# Design review: a nanobody against a bacterial 8-oxo-dGTP diphosphatase

The target was a bacterial 8-oxo-dGTP diphosphatase, an enzyme that hydrolyses an oxidized nucleotide before it can enter DNA.

Target sequence: MPITVTAAVIIDENKRLFLAKRKKNDTLGGFWEFPGGKLEPGEKPDKCLEREIKEELDFEIRAKAPFNFSYFEYGNKKILLLAYLCEYISGEARALECDDFGFFEKNDIASSKMPIAPADVALLNEIIERGLIK

Starting nanobody (VHH): QVQLQESGGGLVQAGGSLRLSCAASGINVSRLDNAWYRQTPGKQRERIAIITVNGTTNYVDSVKGRFTISRDDAKNTMYLQMNSLIPEDTAVYYCNLFMTVKVDEEEFWGRGTQVTVSS

The predicted pose of the binder on its target:
Amino acid sequence: MPITVTAAVIIDENKRLFLAKRKKNDTLGGFWEFPGGKLEPGEKPDKCLEREIKEELDFEIRAKAPFNFSYFEYGNKKILLLAYLCEYISGEARALECDDFGFFEKNDIASSKMPIAPADVALLNEIIERGLIK
Amino acid sequence: QVQLQESGGGLVQAGGSLRLSCAASGINVSRLDNAWYRQTPGKQRERIAIITVNGTTNYVDSVKGRFTISRDDAKNTMYLQMNSLIPEDTAVYYCNLFMTVKVDEEEFWGRGTQVTVSS
């Protein structure tokens, strides 16, 4: 059985992508990722994302539509990543469970100072290839 | 059972080079993120180089341009090439294999190898 995880694709009115920086002491400390988390038993992906974003960032979103999914192996684990297009609703983001966050353009993300968590690289590449951010 | 064995440490004069190796068994290095850490007495262990499962490399500023992380999937071994060594590089060096997806984490550590750089 694959581990099912969710990712929120949040793009602002300026075509910038929301990313969060993992805490320095975590195993991928200093890497940037899409906010999201692991599906709980019986939980729907849209509710998972709304819960996780509120917990991590104190930020209100609505998962609007599926964006994509990907399946991959990482170590001895099988991962199913479910990505949703999300809309900002309200709140001011706060770094409750991360070291930093923000909205970024392609050039910011391409910087060697902004390494992307490996599990999220394929999703990021698709967003860029589809021209969804500047 | 996953086991990691570092080798290649030792004493070297400033300006010299060393190549550290980390042989793995019980898991494939190619399926994980691979990292080298170092630790000096009285300080916390510091990640200095990483090569991700996707092949992306990243280095801390203090070693950038001098150290190169790599792996050989056929030998199930990762490497750290260390050039232009300075006395401040003296430390115990650890190899680390890991994966992280959101809150799920798994990691494995070697026992460490001493590198001593004399002036």

Numbering runs sequentially along each chain and follows no antibody scheme. The site on the enzyme combined nonpolar strand residues (I3, V5, I79, L81) with charged ones (R22, E33, K38, D120). It also took in the enzyme's T27–F31 stretch, its E73–K77 segment and the helix beginning at P118.

In the starting nanobody, CDR1 lay against target E73–G75, CDR2 covered target F31 and P118, and CDR3 reached the strands. All structures here were computed, and every change in binding reflects a model's assessment of a predicted interface, not a measurement. Each design was made from the best one so far, called the parent.

## CDR1, CDR2 and the edge of CDR3

The first design was R31Y/D33E. In the parent, R31 formed a salt bridge with target E73 and a backbone hydrogen bond with target G75, while D33 lay against target Y74 and hydrogen-bonded to it. The pair scored far below the parent, and no reliable binding pose emerged. The bulky ring or the longer acid may have crowded this segment.

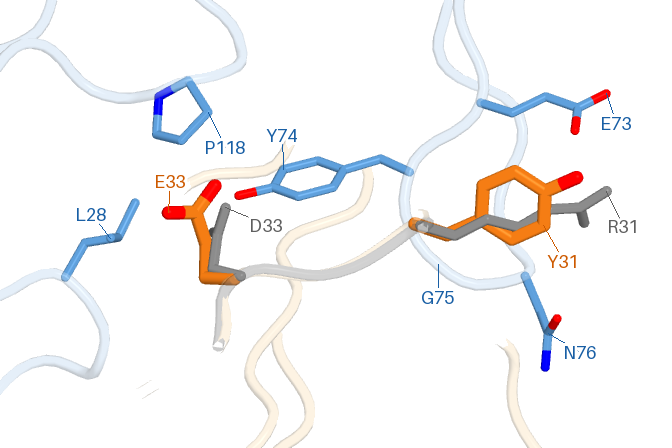
R31Y/D33E laid onto the parent's pose near target E73, Y74 and G75, with old side chains gray, new ones orange and target residues blue. Only one of the repeated predictions is pictured each time, with dashes for its possible hydrogen bonds; only those that persist from model to model count as bonds in the text.

I27L/T52V changed an isoleucine that grazed target N76 and a threonine that rested on target F31 and P118. It was predicted to be strongly deleterious. The complex could not be modelled with confidence, so no contacts explain why two conservative mutations cost so much.

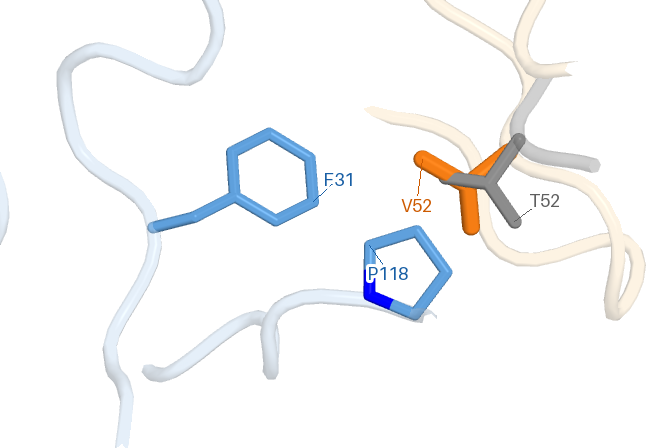
T52V with target F31 and P118.

In I50L/E107Q, the original isoleucine sat against target F31 and the glutamate only brushed target T27. This design scored below the parent. Both new residues kept those contacts, leaving the loss unexplained, although leucine's different branching might fit the ring less well.

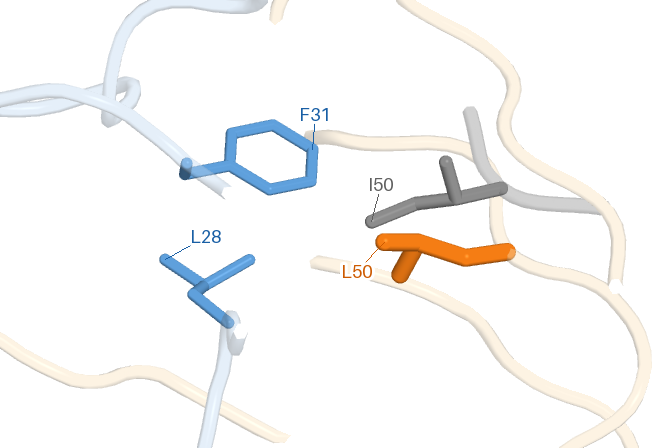
I50L with target L28 and F31.

D33K/T52R put long, basic side chains where D33 had bonded to target Y74 and T52 had met target F31 and P118. It was expected to reduce affinity sharply, and it gave no dependable pose. Length and charge probably suited these aromatic and proline surfaces poorly.

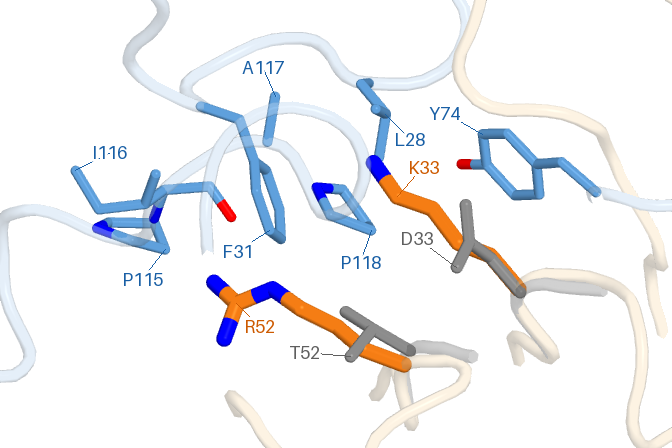
D33K/T52R laid onto the parent's pose near target F31, Y74 and P118.

R31N, on its own, replaced the arginine paired with target E73. It was predicted to be neutral. The salt bridge disappeared while the backbone hydrogen bond to target G75 survived, suggesting that the charge pair contributed little.

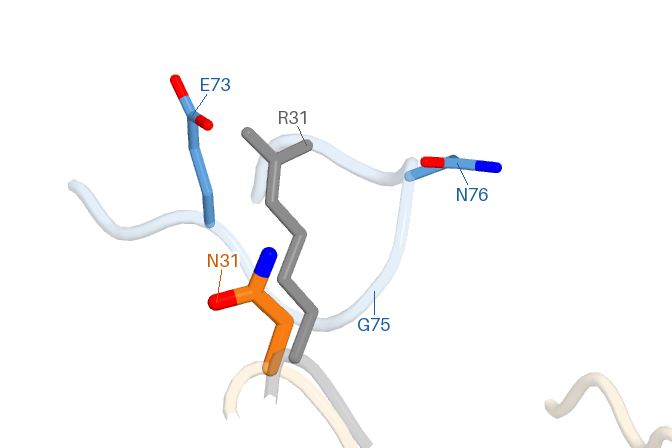
R31N with target E73, G75 and N76.

I27V shortened the side chain that skimmed target N76, and the design scored level with the parent. V27 made no consistent target contact, so that marginal touch appeared dispensable.

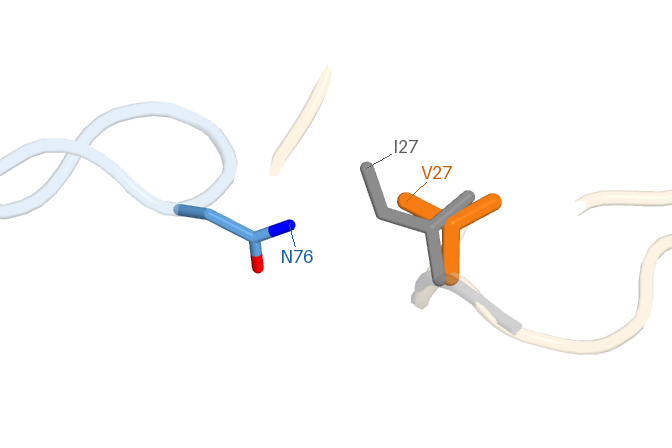
I27V with target N76.

N54D/E106L altered an asparagine resting on target P118 and a glutamate just within reach of target K77. The result scored far below the parent. L106 met target Y74 and some contacts formed elsewhere, but D54 left target P118 and CDR1 lost its hold on target E73 and G75. A charge beside the nonpolar proline may have been costly, though neither mutation was tested alone.

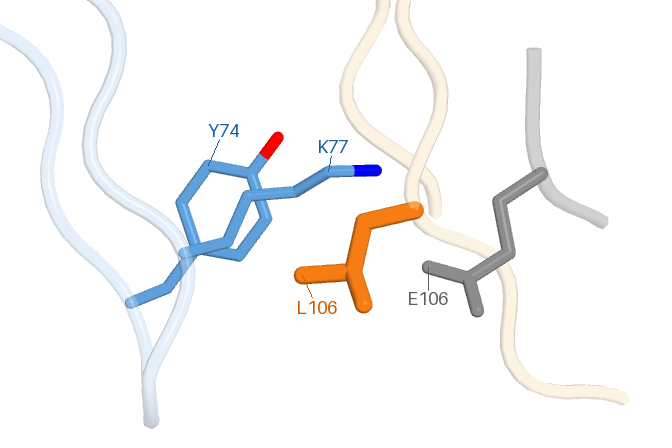
E106L with target Y74 and K77.

T52S/V53D/N58D fell entirely within CDR2. T52 had touched target F31 and P118, V53 had touched target Y74 and P118, and N58 had hydrogen-bonded to the backbone of target S112. The combination was predicted to be highly deleterious, with no credible pose. One plausible cause was the cost of stripping water from a carboxylate at a nonpolar contact.

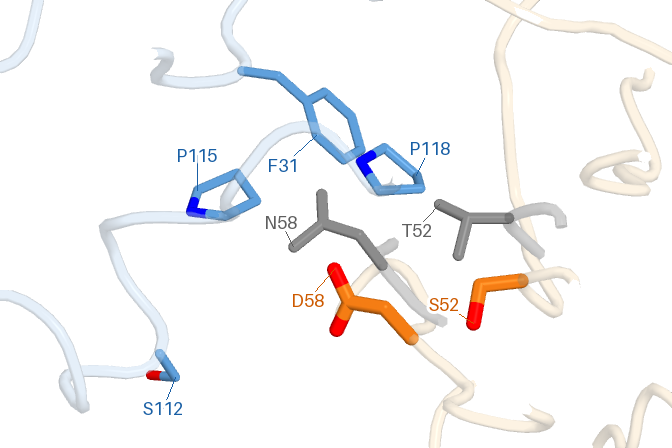
T52S/N58D with target F31, S112, P115 and P118.

D33G/T52N/E105S replaced the aspartate bonded to target Y74, the threonine on target F31 and P118, and a glutamate lightly touching target R22 and T27. Predicted affinity was essentially unchanged. The pose shifted: N52 hydrogen-bonded to the backbone of target I116, while S105 met target T27 and bonded through its backbone to target K77. Such gains may have offset the contacts that CDR1 lost with target E73–G75. The starting nanobody remained the parent.

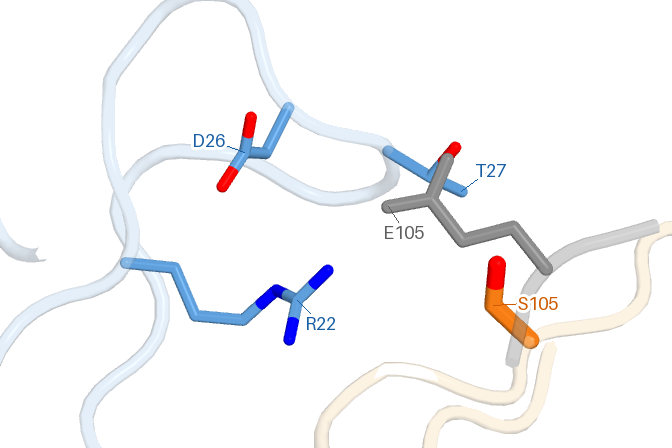
E105S with target R22, D26 and T27.

## CDR3 and CDR1 around the target's strands

M99W enlarged a CDR3 residue that lay against target Y74 and K77. It scored above the parent and was carried forward. Tryptophan kept both partners; elsewhere, N54 gained a hydrogen bond to the backbone of target P118 and V101 lost touch with target A119. The broad indole probably covered the tyrosine ring and lysine's aliphatic stem better than methionine had.

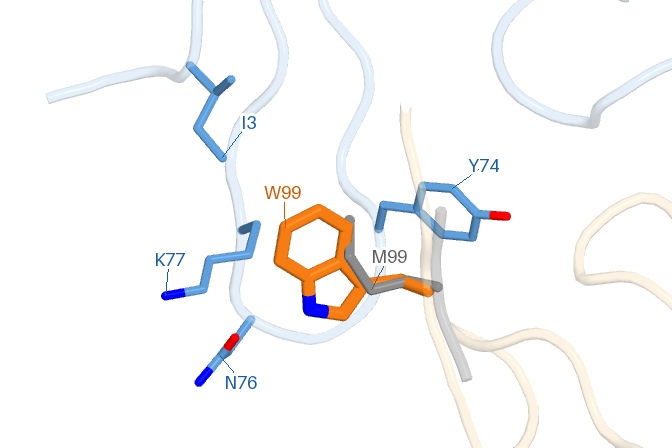
M99W with target I3, Y74, N76 and K77.

D33N/D104V removed two acids, one hydrogen-bonded to target Y74 and the other salt-bridged to target K38. The pair was expected to enhance affinity, and this design became the parent. V104 settled on target I3, while N33 only grazed target P118. CDR1 gave up target E73 and G75, but L32, W99 and V101 picked up target Y74, I79 and F72, respectively. Nonpolar packing apparently outweighed the lost polar bonds, though neither mutation can take the credit alone.

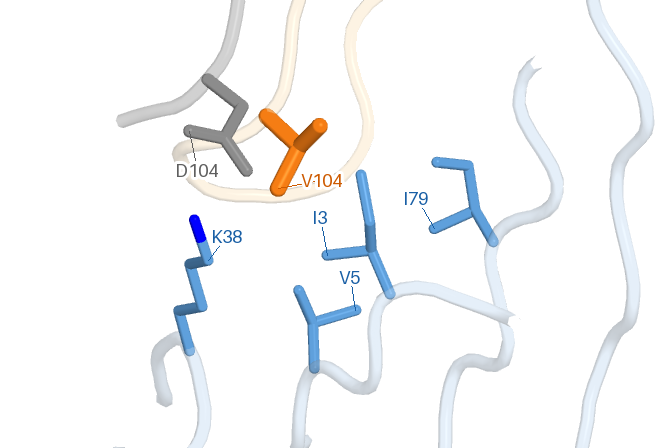
D104V with target I3, V5, K38 and I79.

L32I/V101P/V104I changed L32 on target Y74, V104 on target I3, and V101, which nestled among target F72, I79, L81 and A119. It scored far below the parent and could not be placed reliably. Proline may have distorted CDR3, although either isoleucine could have contributed.

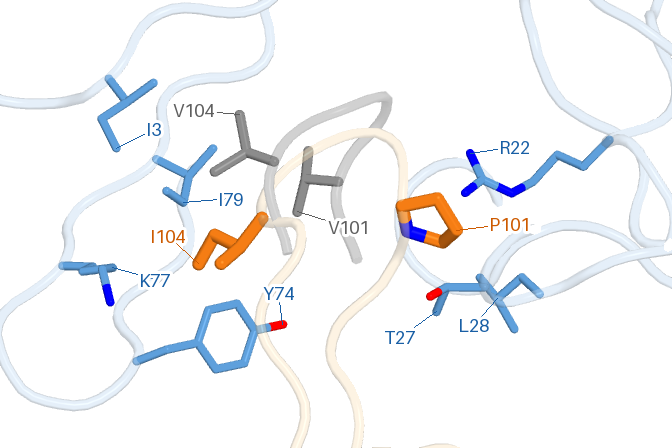
V101P/V104I laid onto the parent's pose near target I3, Y74 and I79.

N33L/V101F made a residue at the fringe of target P118 nonpolar and enlarged the valine among target F72, I79, L81 and A119. The mutations were predicted to be severely deleterious. With no trustworthy pose to inspect, one reasonable guess is that phenylalanine overfilled the valine's space.

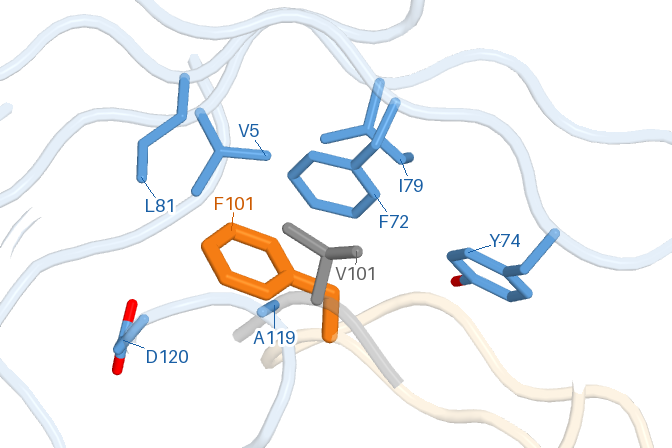
V101F with target F72, Y74, I79, L81 and A119.

L32V trimmed the leucine lying on target Y74. It was predicted to be neutral and was not retained. Valine still reached the ring, so a smaller aliphatic group seemed sufficient.

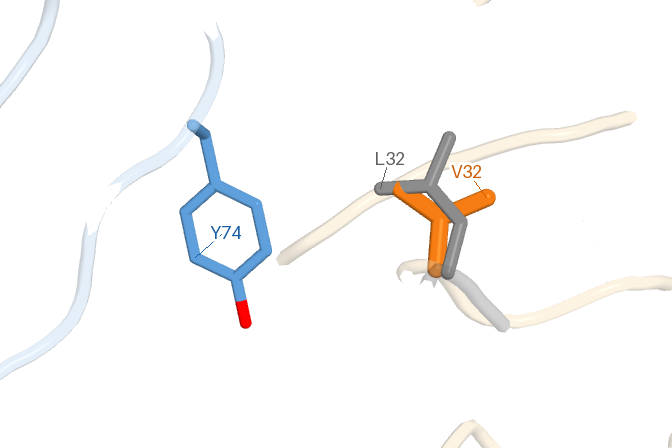
L32V with target Y74.

R31K exchanged an arginine that by now only skirted target Y74. The design scored about the same as the parent and was set aside. Lysine was equally peripheral, consistent with a minor role for this side chain.

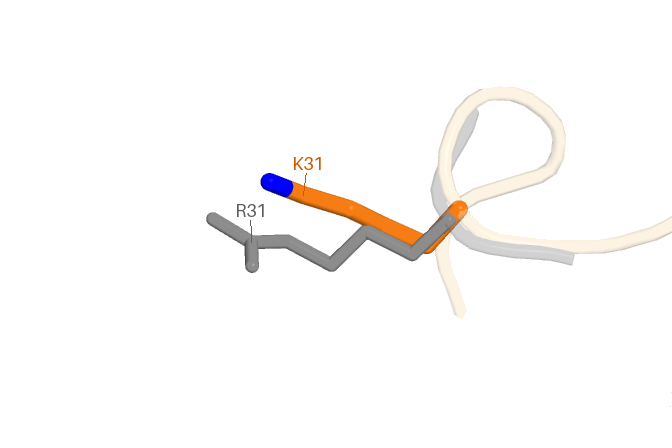
R31K, with no target residue close enough to be drawn.

## CDR3 and CDR2 along the target's R22–F31 stretch

T100D placed an acid where threonine had rested on target L28. Its predicted effect was neutral, and the parent stayed. D100 kept that contact and added a salt bridge to target R22 and a hydrogen bond to target T27. However, K102 lost its backbone bond to target R22 and V101 left target L81, so gains and losses may have cancelled.

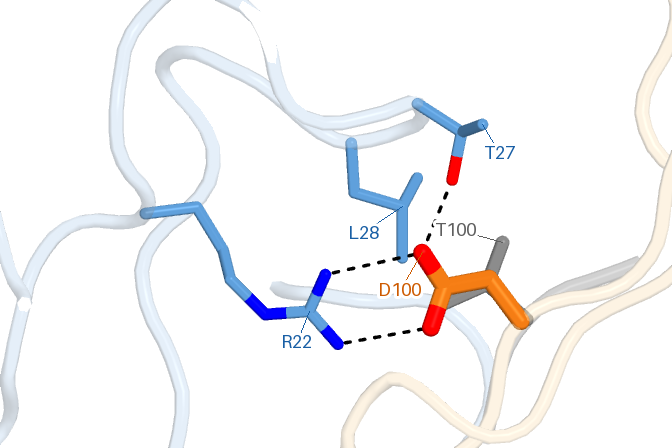
T100D with target R22, T27 and L28.

N58V/T100D/V103G combined that mutation beside target L28 with changes to N58 and V103, which had made glancing contact with target P115 and K38, respectively. The design was predicted to be beneficial and became the parent. V58 lay against target F31 and P115, D100 repeated its polar contacts, and G103 just reached target R22. Since T100D alone had been neutral, the gain probably required valine's packing, glycine's flexibility or some interplay among the three.

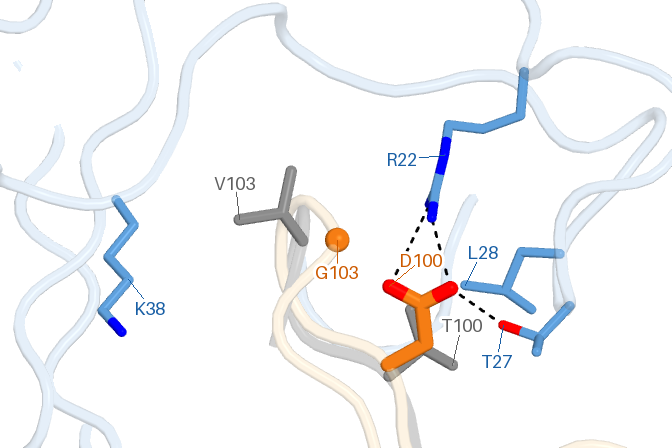
T100D/V103G with target R22, T27, L28 and K38.

F98I/V101S shrank the phenylalanine on target T27 and L28 and put a hydroxyl where valine had met target Y74, I79 and A119. It was expected to reduce affinity. I98 kept only target T27, S101 scarcely reached its neighbours, and W99 traded target K77 and I79 for target F72 and A119. Looser nonpolar packing at either mutated position was the likely cause.

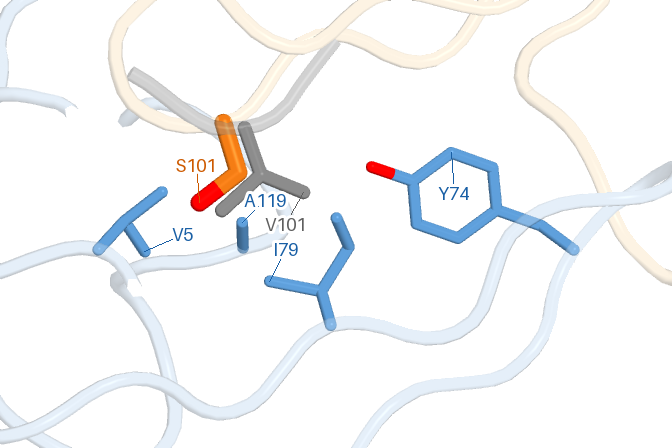
V101S with target V5, Y74, I79 and A119.

## The interface as a whole

The best design carried D33N/N58V/M99W/T100D/V103G/D104V. It scored far above the starting nanobody, with a confidently predicted interface.

Final sequence: QVQLQESGGGLVQAGGSLRLSCAASGINVSRLNNAWYRQTPGKQRERIAIITVNGTTVYVDSVKGRFTISRDDAKNTMYLQMNSLIPEDTAVYYCNLFWDVKGVEEEFWGRGTQVTVSS

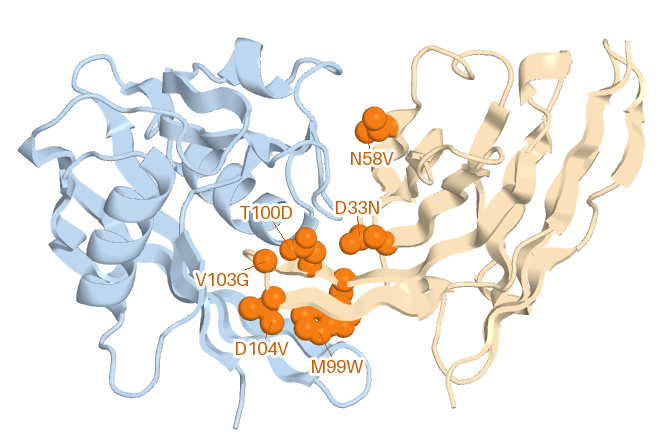
The final complex, with the target pale blue, the nanobody pale orange and side chains that differ from the start as orange spheres.

The predictions favored an interface led by CDR3 and rich in nonpolar packing. The clearest evidence was for tryptophan at binder position 99, against target Y74, K77 and I79. Combined mutations also supported F98 on target T27 and L28, a compact valine at 101, and valine at 104 beside target I3 and V5. Binder K102 formed salt bridges with target E33 and D120 and looked like an anchor, but was never varied. Binder D100 complemented target R22, though it brought no gain alone.

In CDR2, the favored set was I50, T52, N54 and V58, all uncharged, covering target F31, P115 and P118. CDR1's salt bridge to target E73 and hydrogen bond to target Y74 appeared expendable.

The predictions argued against new charges on CDR2's contact face, against glutamate, lysine or leucine at binder position 33, and against proline, phenylalanine or serine at 101. Even conservative changes at binder positions 50 and 52 appeared in designs that scored below their parent. Each of these warnings rests on designs with several mutations, so the blame on any single residue remains an inference.